The target was the mycothiol-dependent maleylpyruvate isomerase metal-binding domain-containing protein from Actinomycetes.

Target sequence: MVGVTDPLALLRRAYGDLAGLLAGLPEHDAWTPSGCSGWTLLDLTQHLVYDAQRGLVALSTPEPGPPDTDAVGYWRAWQPAPGDDGVWRTLVVASAAEGFADLVGTYTATTRAVLVAADRVDPTDLVGTQGHVLTVADLLSSLTVETAVHHLDAVHRLDREGPASGPLAEVRRVLEGLHGGPLPTDWDDVTAALRATGRAPLTAGDRAALGPAAERLPLFG

Starting minibinder: SEEEALREFLRVFERFMRLYKELGAADGEDAEEIEREFIAVRQEFYIKFREYLAKVKERLRRQ

Predicted starting complex, target first:
């Protein structure tokens, strides 16, 4: 089992599991709605390619420092939810793909390239992405969190296995960092990922347990 | 023709935009039906966009 303190091994697990899941789907599953409103699996896969490309570019973008964010702080910047210009661009570009299998092949190749690039650098080295400076370790965390949350979106309407426990634990760690404290202890890590990000509704019991903090959810968006 | 393919794509695009807004506004009882129609239009969007791109690629190949 890969430990939570080994960010490259964690990302390798997350990427491998999601790439393997997508590669095993028949072409018609491209049209399955994802957990991201307005995106089919084809569209989600195109977004995943973009995020892996962001990682690859960042790993080729050394910075002298100091870091201005970390694995938690990275997510504080508002990022558009599905339904803005970025969602629109994703839909158009996904429509240009030669088909679902071809797009999945691109994702597989891109994520393998990220892992190769990350293996060549020290986790404490500094890189730049999206106007931020952070360690390679924290970049890898950002990629793991993106991958695990979207793994949940990919299986939303499918009877397929979700992300592994390691990547999900990293998601929870980041969400608790954003929240400023523990999320409810009766939430397993899937529940935490879904409820804290607004992918599933809070129950009345959740609202009671969270108190005023419930108004700060969802996190990420 | 390329122009005809573009017009067909834009017609599907308008339907897509309407259904996208309806999906965002739908309550639970109608959401499944609206989602089903949205997915069908999303597939048509893909088809019509690909047809238009094929015409553009043909034109550029001849230049």
């Amino acid at each position: 089992m890969v430990g939570v303190t080994d960010p490259l091994a964690l990302l390798r697990r997350a990427y491998g599991d999601l790439a393997g899941l997508l590669a095993g789907l028949p072409e018609h599953d491209a049209w399955t709605p994802s957990g991201c409103s307005g995106w089919t699996l084809l569209d989600l896969t195109q977004h995943l390619v973009y995020d892996a490309q962001r990682g690859l570019v960042a790993l080729s973008t050394p910075e002298p420092g100091p870091p201005d964010t970390d694995a938690v702080g990275y997510w504080r910047a508002w990022q558009p939810a599905p339904g803005d210009d970025g969602v629109w661009r994703t839909l158009v570009v996904a429509s240009a793909a030669e088909g679902f299998a071809d797009l999945v092949g691109t994702y597989t190749a891109t994520t393998r390239a990220v892992l190769v690039a990350a293996d060549r650098v020290d986790p404490t080295d500094l890189v730049g992405t999206q106007g931020h400076v952070l360690t390679v370790a924290d970049l890898l965390s950002s990629l793991t969190v993106e991958t695990a949350v979207h793994h949940l979106d990919a299986v939303h309407r499918l009877d397929r296995e979700g992300p592994a426990s390691g990547p999900l634990a990293e998601v929870r760690r980041v969400l608790e960092g954003l929240h400023g404290g523990p999320l409810p202890t009766d939430w397993d890590d899937v529940t935490a990922a879904l409820r804290a990000t607004g992918r599933a509704p809070l129950t009345a019991g959740d609202r009671a347990a969270l108190g005023p903090a419930a108004e700060r959810l969802p996190l990420f968006g | 023709s390329e122009e005809e393919a573009l017009r067909e794509f834009l017609r599907v695009f308008e339907r897509f935009m309407r259904l996208y807004k309806e999906l965002g506004a739908a309550d639970g009882e109608d959401a499944e039906e609206i989602e089903r129609e949205f997915i069908a239009v999303r597939q048509e969007f893909y088809i019509k966009f690909r047809e238009y791109l094929a015409k553009v690629k043909e034109r550029l190949r001849r230049q």

All structures, and all verdicts on whether a swap helped, hurt or preserved binding, were computed rather than measured.

The first trial put tyrosine in place of the binder's Phe38, which rested against the target's loop residue Gly38. The predicted effect on binding was favorable, and the swap was kept. Tyrosine preserved the packing and added a hydrogen bond to that glycine's backbone, so its hydroxyl probably supplied the gain.

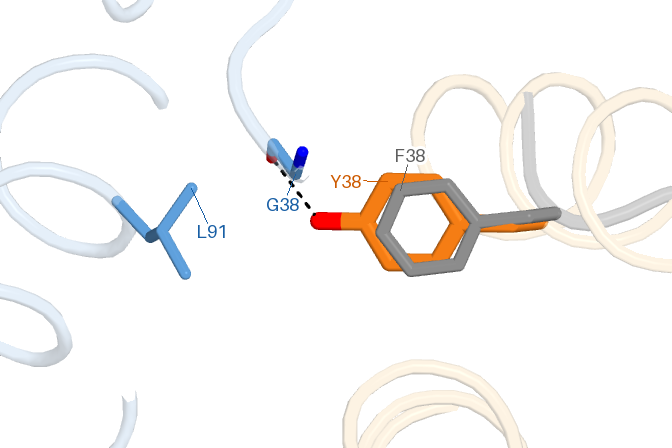
Tyrosine (orange) in place of the binder's Phe38 (gray), with the target's Gly38 and Leu91 (blue). Dashes in these pictures mark polar contacts in a single prediction; the text follows the consensus of the predictions, so the two can differ.

Trial 2 combined two swaps in the binder's first helix: methionine in place of Phe13, which lay against the target's Trp88, and glutamine in place of Gly24, which had no steady partner. Relative to the running best, the pair seemed to favor complex formation in the model, and both were carried forward. Met13 made no lasting contact, while Gln24 hydrogen-bonded to the target's Ser37. That bond may have helped, but this trial alone could not divide the credit.

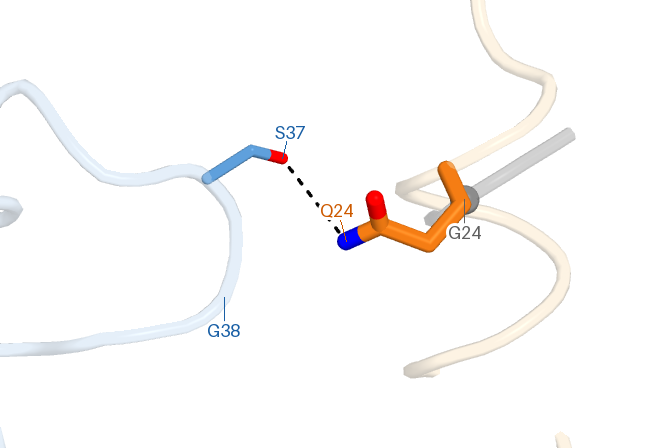
Glutamine in place of Gly24, with the target's Ser37 and Gly38.

Trial 3 put glutamate in place of Ala40, a second-helix residue without stable target contact. The binder bearing it was predicted to perform about like the running best, so alanine stayed. Glutamate found no partner either, which likely explained the tie.

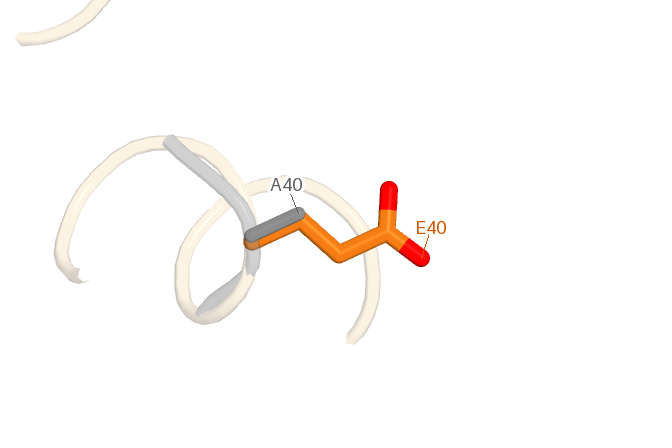
Glutamate in place of Ala40, with no target residue close enough to show.

Trial 4 put valine in place of Arg50, which hydrogen-bonded to the target's backbone at Ala96 and Ala97 and formed a salt bridge with its Glu98. Edited this way, the binder was expected to bind far less strongly. Valine only grazed the target's Ser95, and the binder's Tyr46 lost its hold on the target's Leu42 and Ala97, although Met13 now met the target's Trp88. A short, nonpolar side chain presumably could not replace arginine's polar links.

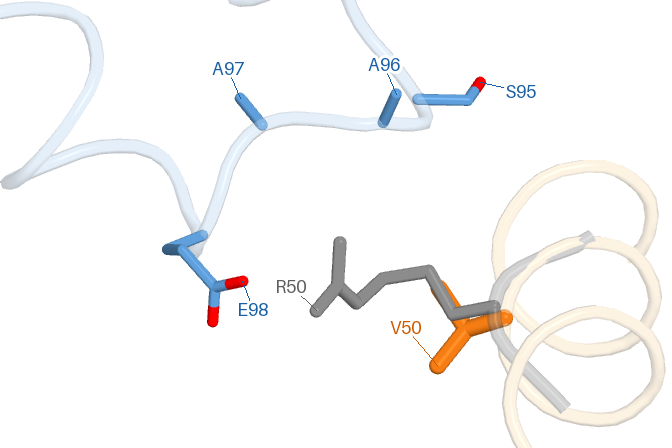
Valine in place of Arg50, with the target's Ser95 through Glu98.

Trial 5 paired glutamine in place of Tyr20 with leucine in place of Tyr46. Tyr20 had touched the target's Gly38 and Val87, while Tyr46 had nestled against the target's Trp31, Leu42 and Ser95 and bonded to its Ala97 backbone. The computed effect on binding was strongly unfavorable. The binder could not be placed reliably, leaving no new contacts to interpret. Lost aromatic packing was a plausible cause, but neither swap could be singled out.

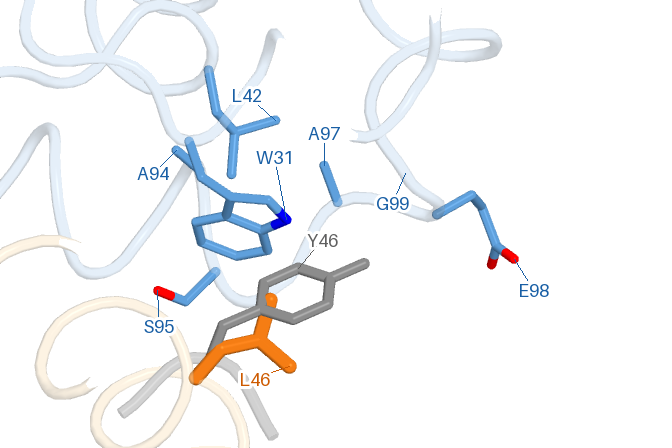
Leucine in place of Tyr46, with target residues including Trp31, Leu42, Ser95 and Ala97.

Trial 6 put alanine in place of Phe9, which made no consistent contact with the target. Compared with the running best, this appeared to favor the modelled complex, and it was adopted. Alanine made no such contact either, so the contacts did not explain the gain.

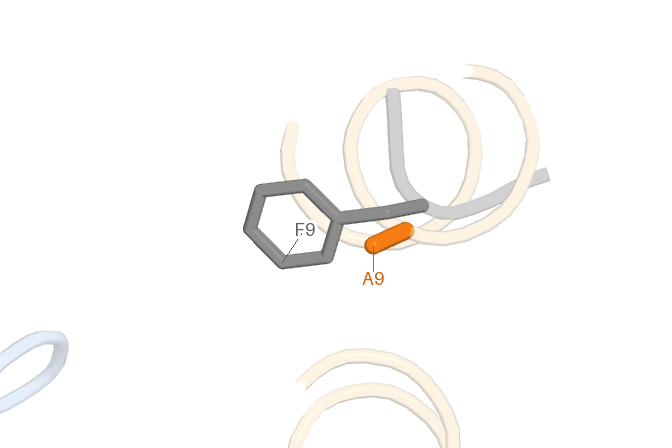
Alanine in place of Phe9, with no target residue near enough to draw.

Trial 7 put lysine in place of Glu35, which leaned on the target's Pro33 and formed a salt bridge with its Arg157. In the prediction, this binder fell far behind the running best. Lysine still touched the proline but brought a positive charge beside the arginine, probably turning attraction into repulsion.

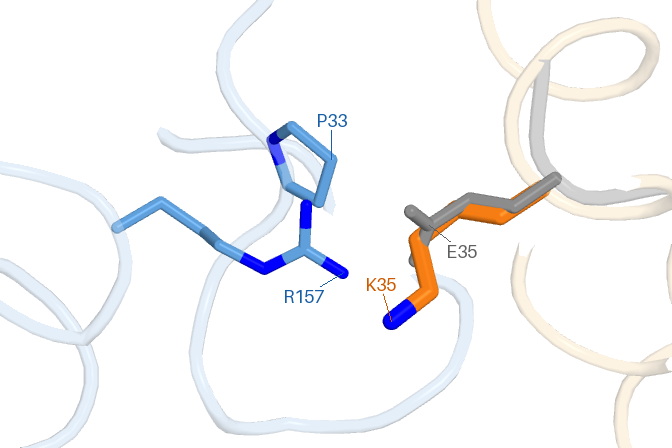
Lysine in place of Glu35, with the target's Pro33 and Arg157.

Trial 8 put phenylalanine in place of Arg50, then bonded to the target's Ala96 backbone and paired with its Glu98. With this swap, predicted binding was much weaker. The ring lay against the target's Ala96 and Ala97, but the binder's Tyr46 and Phe49 lost some packing. New contacts with the target's Leu91 apparently could not compensate. Like valine, phenylalanine offered no side-chain hydrogen bond, suggesting that bulk was insufficient here.

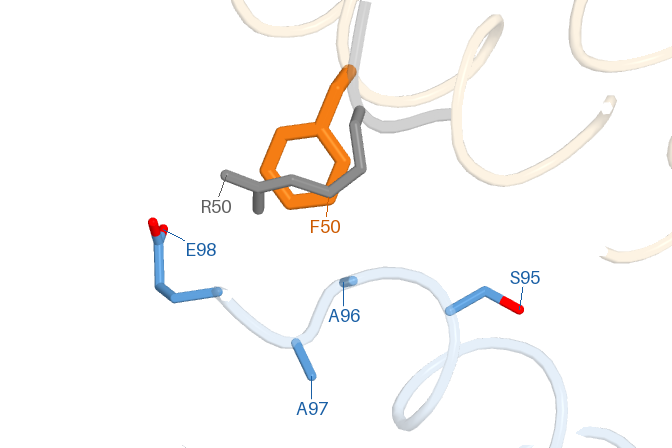
Phenylalanine in place of Arg50, with the target's Ser95 through Glu98.

Trial 9 put methionine in place of Gln24, which hydrogen-bonded to the side chain and backbone of the target's Ser37. The predicted effect was essentially nil, and glutamine stayed. Methionine packed against that serine, and the binder's Tyr20 reached the target's Leu91. Either packing made up for the hydrogen bonds or they contributed little.

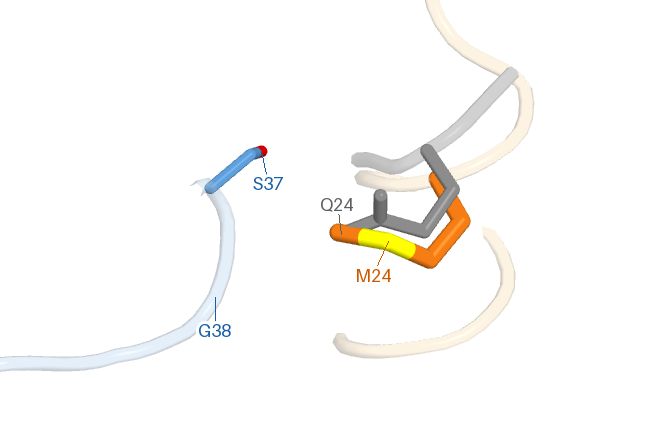
Methionine in place of Gln24, with the target's Ser37 and Gly38.

Trial 10 put histidine in place of Arg50, which still engaged the target's Ala96 and Glu98. The binder bearing histidine was predicted to outperform the running best and replaced it. His50 hydrogen-bonded to the target's backbone at Ser95 and Ala97, and Tyr46 gained a bond to that backbone at Gly99. Arginine's salt bridge disappeared, as did some packing by the binder's Phe49 and Leu53. Alongside valine and phenylalanine, this suggested that position 50 depended more on backbone hydrogen bonding than on charge pairing. The target's helix gave way to a loop here, a setting that often leaves backbone groups exposed.

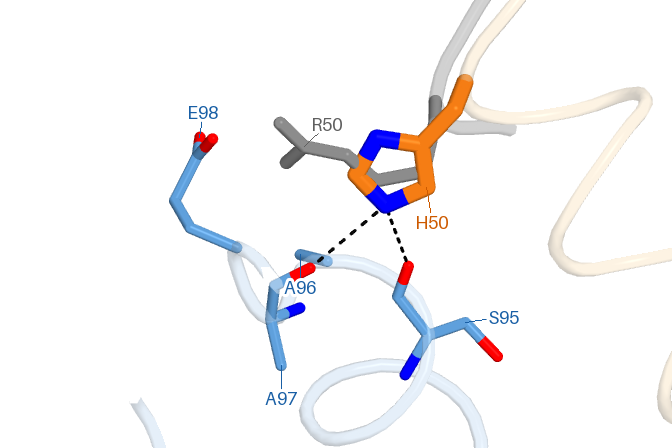
Histidine in place of Arg50, with the target's Ser95 through Glu98.

Trial 11 restored phenylalanine in place of Met13, which had no steady target contact. So edited, the binder was expected to bind about as strongly, and methionine remained. The ring touched the target's Val92, and Tyr20 met the target's Trp88, without evident benefit. This hinted that Gln24 had mattered more in trial 2, though the binder had since changed elsewhere.

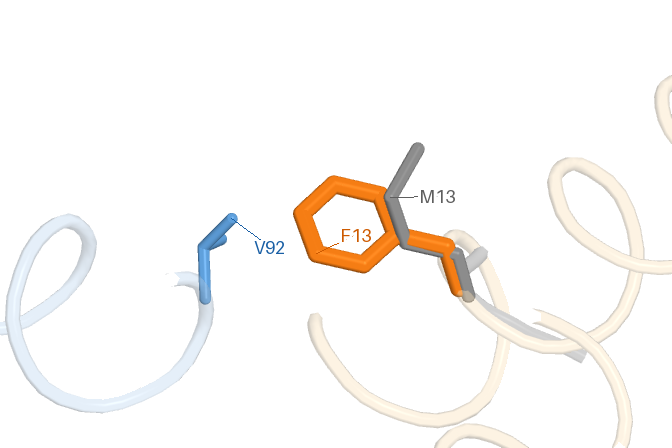
Phenylalanine in place of Met13, with the target's Val92.

Trial 12 put histidine in place of Leu23, which lightly brushed the target's Ser37 and Gly38. The modelled effect on binding was unfavorable. Histidine skimmed the serine, and the binder's neighboring Gln24 lost its hydrogen bonds, while some packing appeared elsewhere. A poorer fit along this loop was possible, but the lost bonds alone were a weak explanation, since methionine at 24 had managed without them.

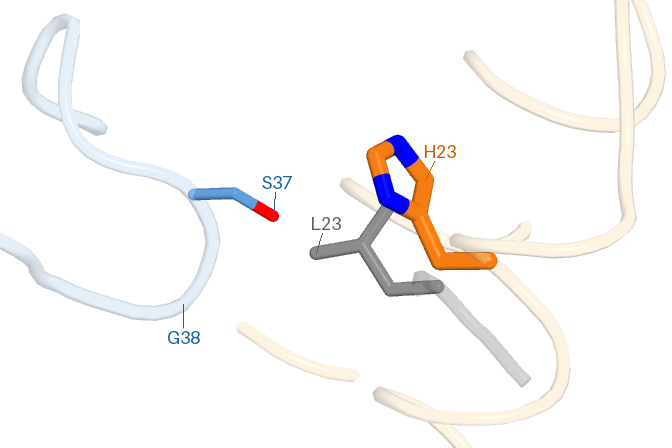
Histidine in place of Leu23, with the target's Ser37 and Gly38.

Trial 13 put asparagine in place of Arg42. On the target, this arginine lay against Trp31, formed a salt bridge with Asp43, and hydrogen-bonded to Ser95 and the Leu91 backbone. Relative to the running best, the swap was predicted to disfavor complex formation sharply. Asparagine still touched the tryptophan and hydrogen-bonded to the aspartate, and contacts shifted along the binder's first helix. Short and neutral, it probably could not replace arginine's reach or charge.

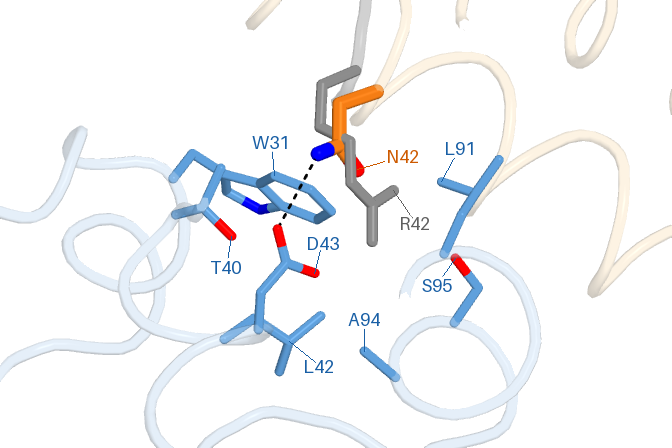
Asparagine in place of Arg42, with target residues including Trp31, Asp43, Leu91 and Ser95.

Trial 14 put tryptophan in place of Phe49, which sat against the target's Ser95 and Ala96. This binder underperformed the running best in the prediction. Tryptophan kept the same partners, and Leu53 regained the target's Ala96, so the contacts offered no clear cause. The larger ring may have fitted less comfortably.

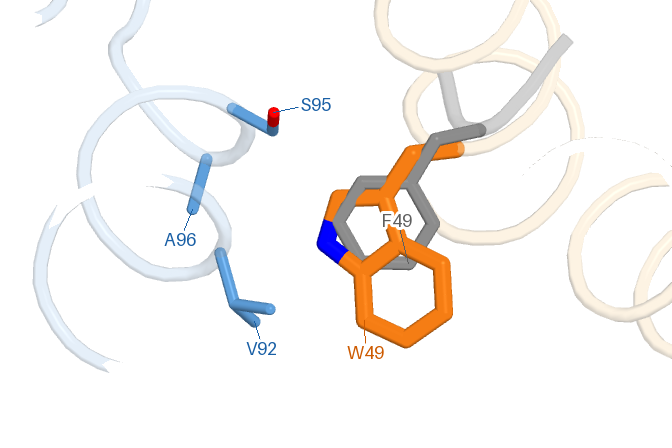
Tryptophan in place of Phe49, with the target's Val92, Ser95 and Ala96.

Trial 15 put asparagine in place of Tyr46, which contacted the target's Trp31, Leu42 and Ser95 and bonded to its backbone at Ala97 and Gly99. With this swap, the binder was expected to bind less strongly. Only the tryptophan contact survived, likely because asparagine was too small to span the site.

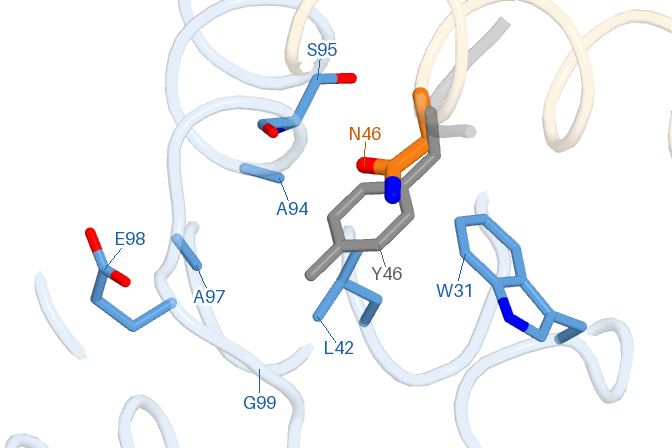
Asparagine in place of Tyr46, with target residues including Trp31, Leu42, Ser95, Ala97 and Gly99.

Trial 16 put valine in place of Glu35, the partner of the target's Pro33 and Arg157. The predicted effect was strongly unfavorable. Valine retained the proline contact but lost the salt bridge. Since a neutral residue also cost so much, lysine's result probably reflected lost attraction as well as any repulsion.

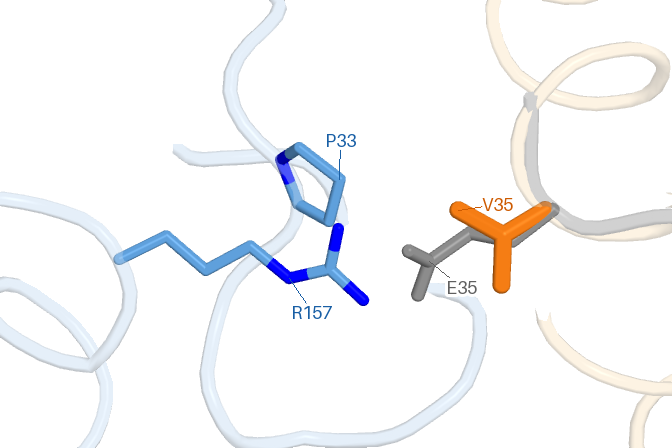
Valine in place of Glu35, with the target's Pro33 and Arg157.

Trial 17 combined arginine in place of Gln43, which rested on the target's Trp31, with phenylalanine in place of Tyr52, which had no stable target contact. Relative to the running best, the pair seemed to leave modelled complex formation about the same, and neither was kept. Arg43 rested on the same tryptophan and Phe52 found no partner, which probably accounted for the tie.

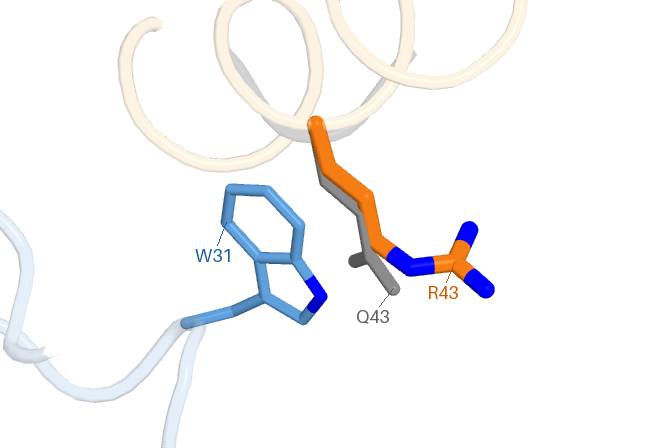
Arginine in place of Gln43, with the target's Trp31.

The best design overall carried Ala9, Met13, Gln24, Tyr38 and His50. It ranked far above the start in predicted binding, and its interface was modelled with confidence.

Final sequence: SEEEALREALRVMERFMRLYKELQAADGEDAEEIEREYIAVRQEFYIKFHEYLAKVKERLRRQ

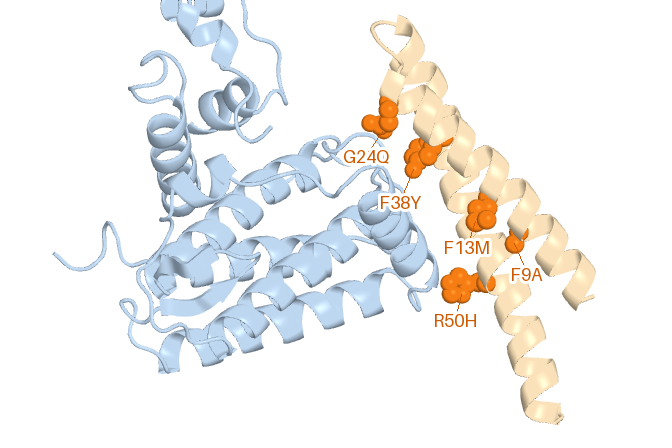
The whole final complex, with the target pale blue, the binder pale orange and side chains that differ from the start as orange spheres.

For this target, the predictions favored an interface carried mainly by the binder's second helix. They preferred glutamate at 35 opposite the target's Arg157, and arginine at 42 reaching its Asp43, Leu91 and Ser95. They also favored rings able to hydrogen-bond to the target's backbone: tyrosine at 38 and 46, and histidine at 50. Phenylalanine suited 49 and leucine suited 23, while 24 accepted glutamine or methionine, and 13 accepted methionine or phenylalanine. Alanine was preferred at 9 for reasons the contacts did not reveal.

The predictions weighed most heavily against removing the negative charge at 35, shortening 42 to asparagine, placing a nonpolar side chain at 50, or giving up the tyrosines at 20 and 46 together. Asparagine at 46, tryptophan at 49 and histidine at 23 carried smaller but clear predicted costs.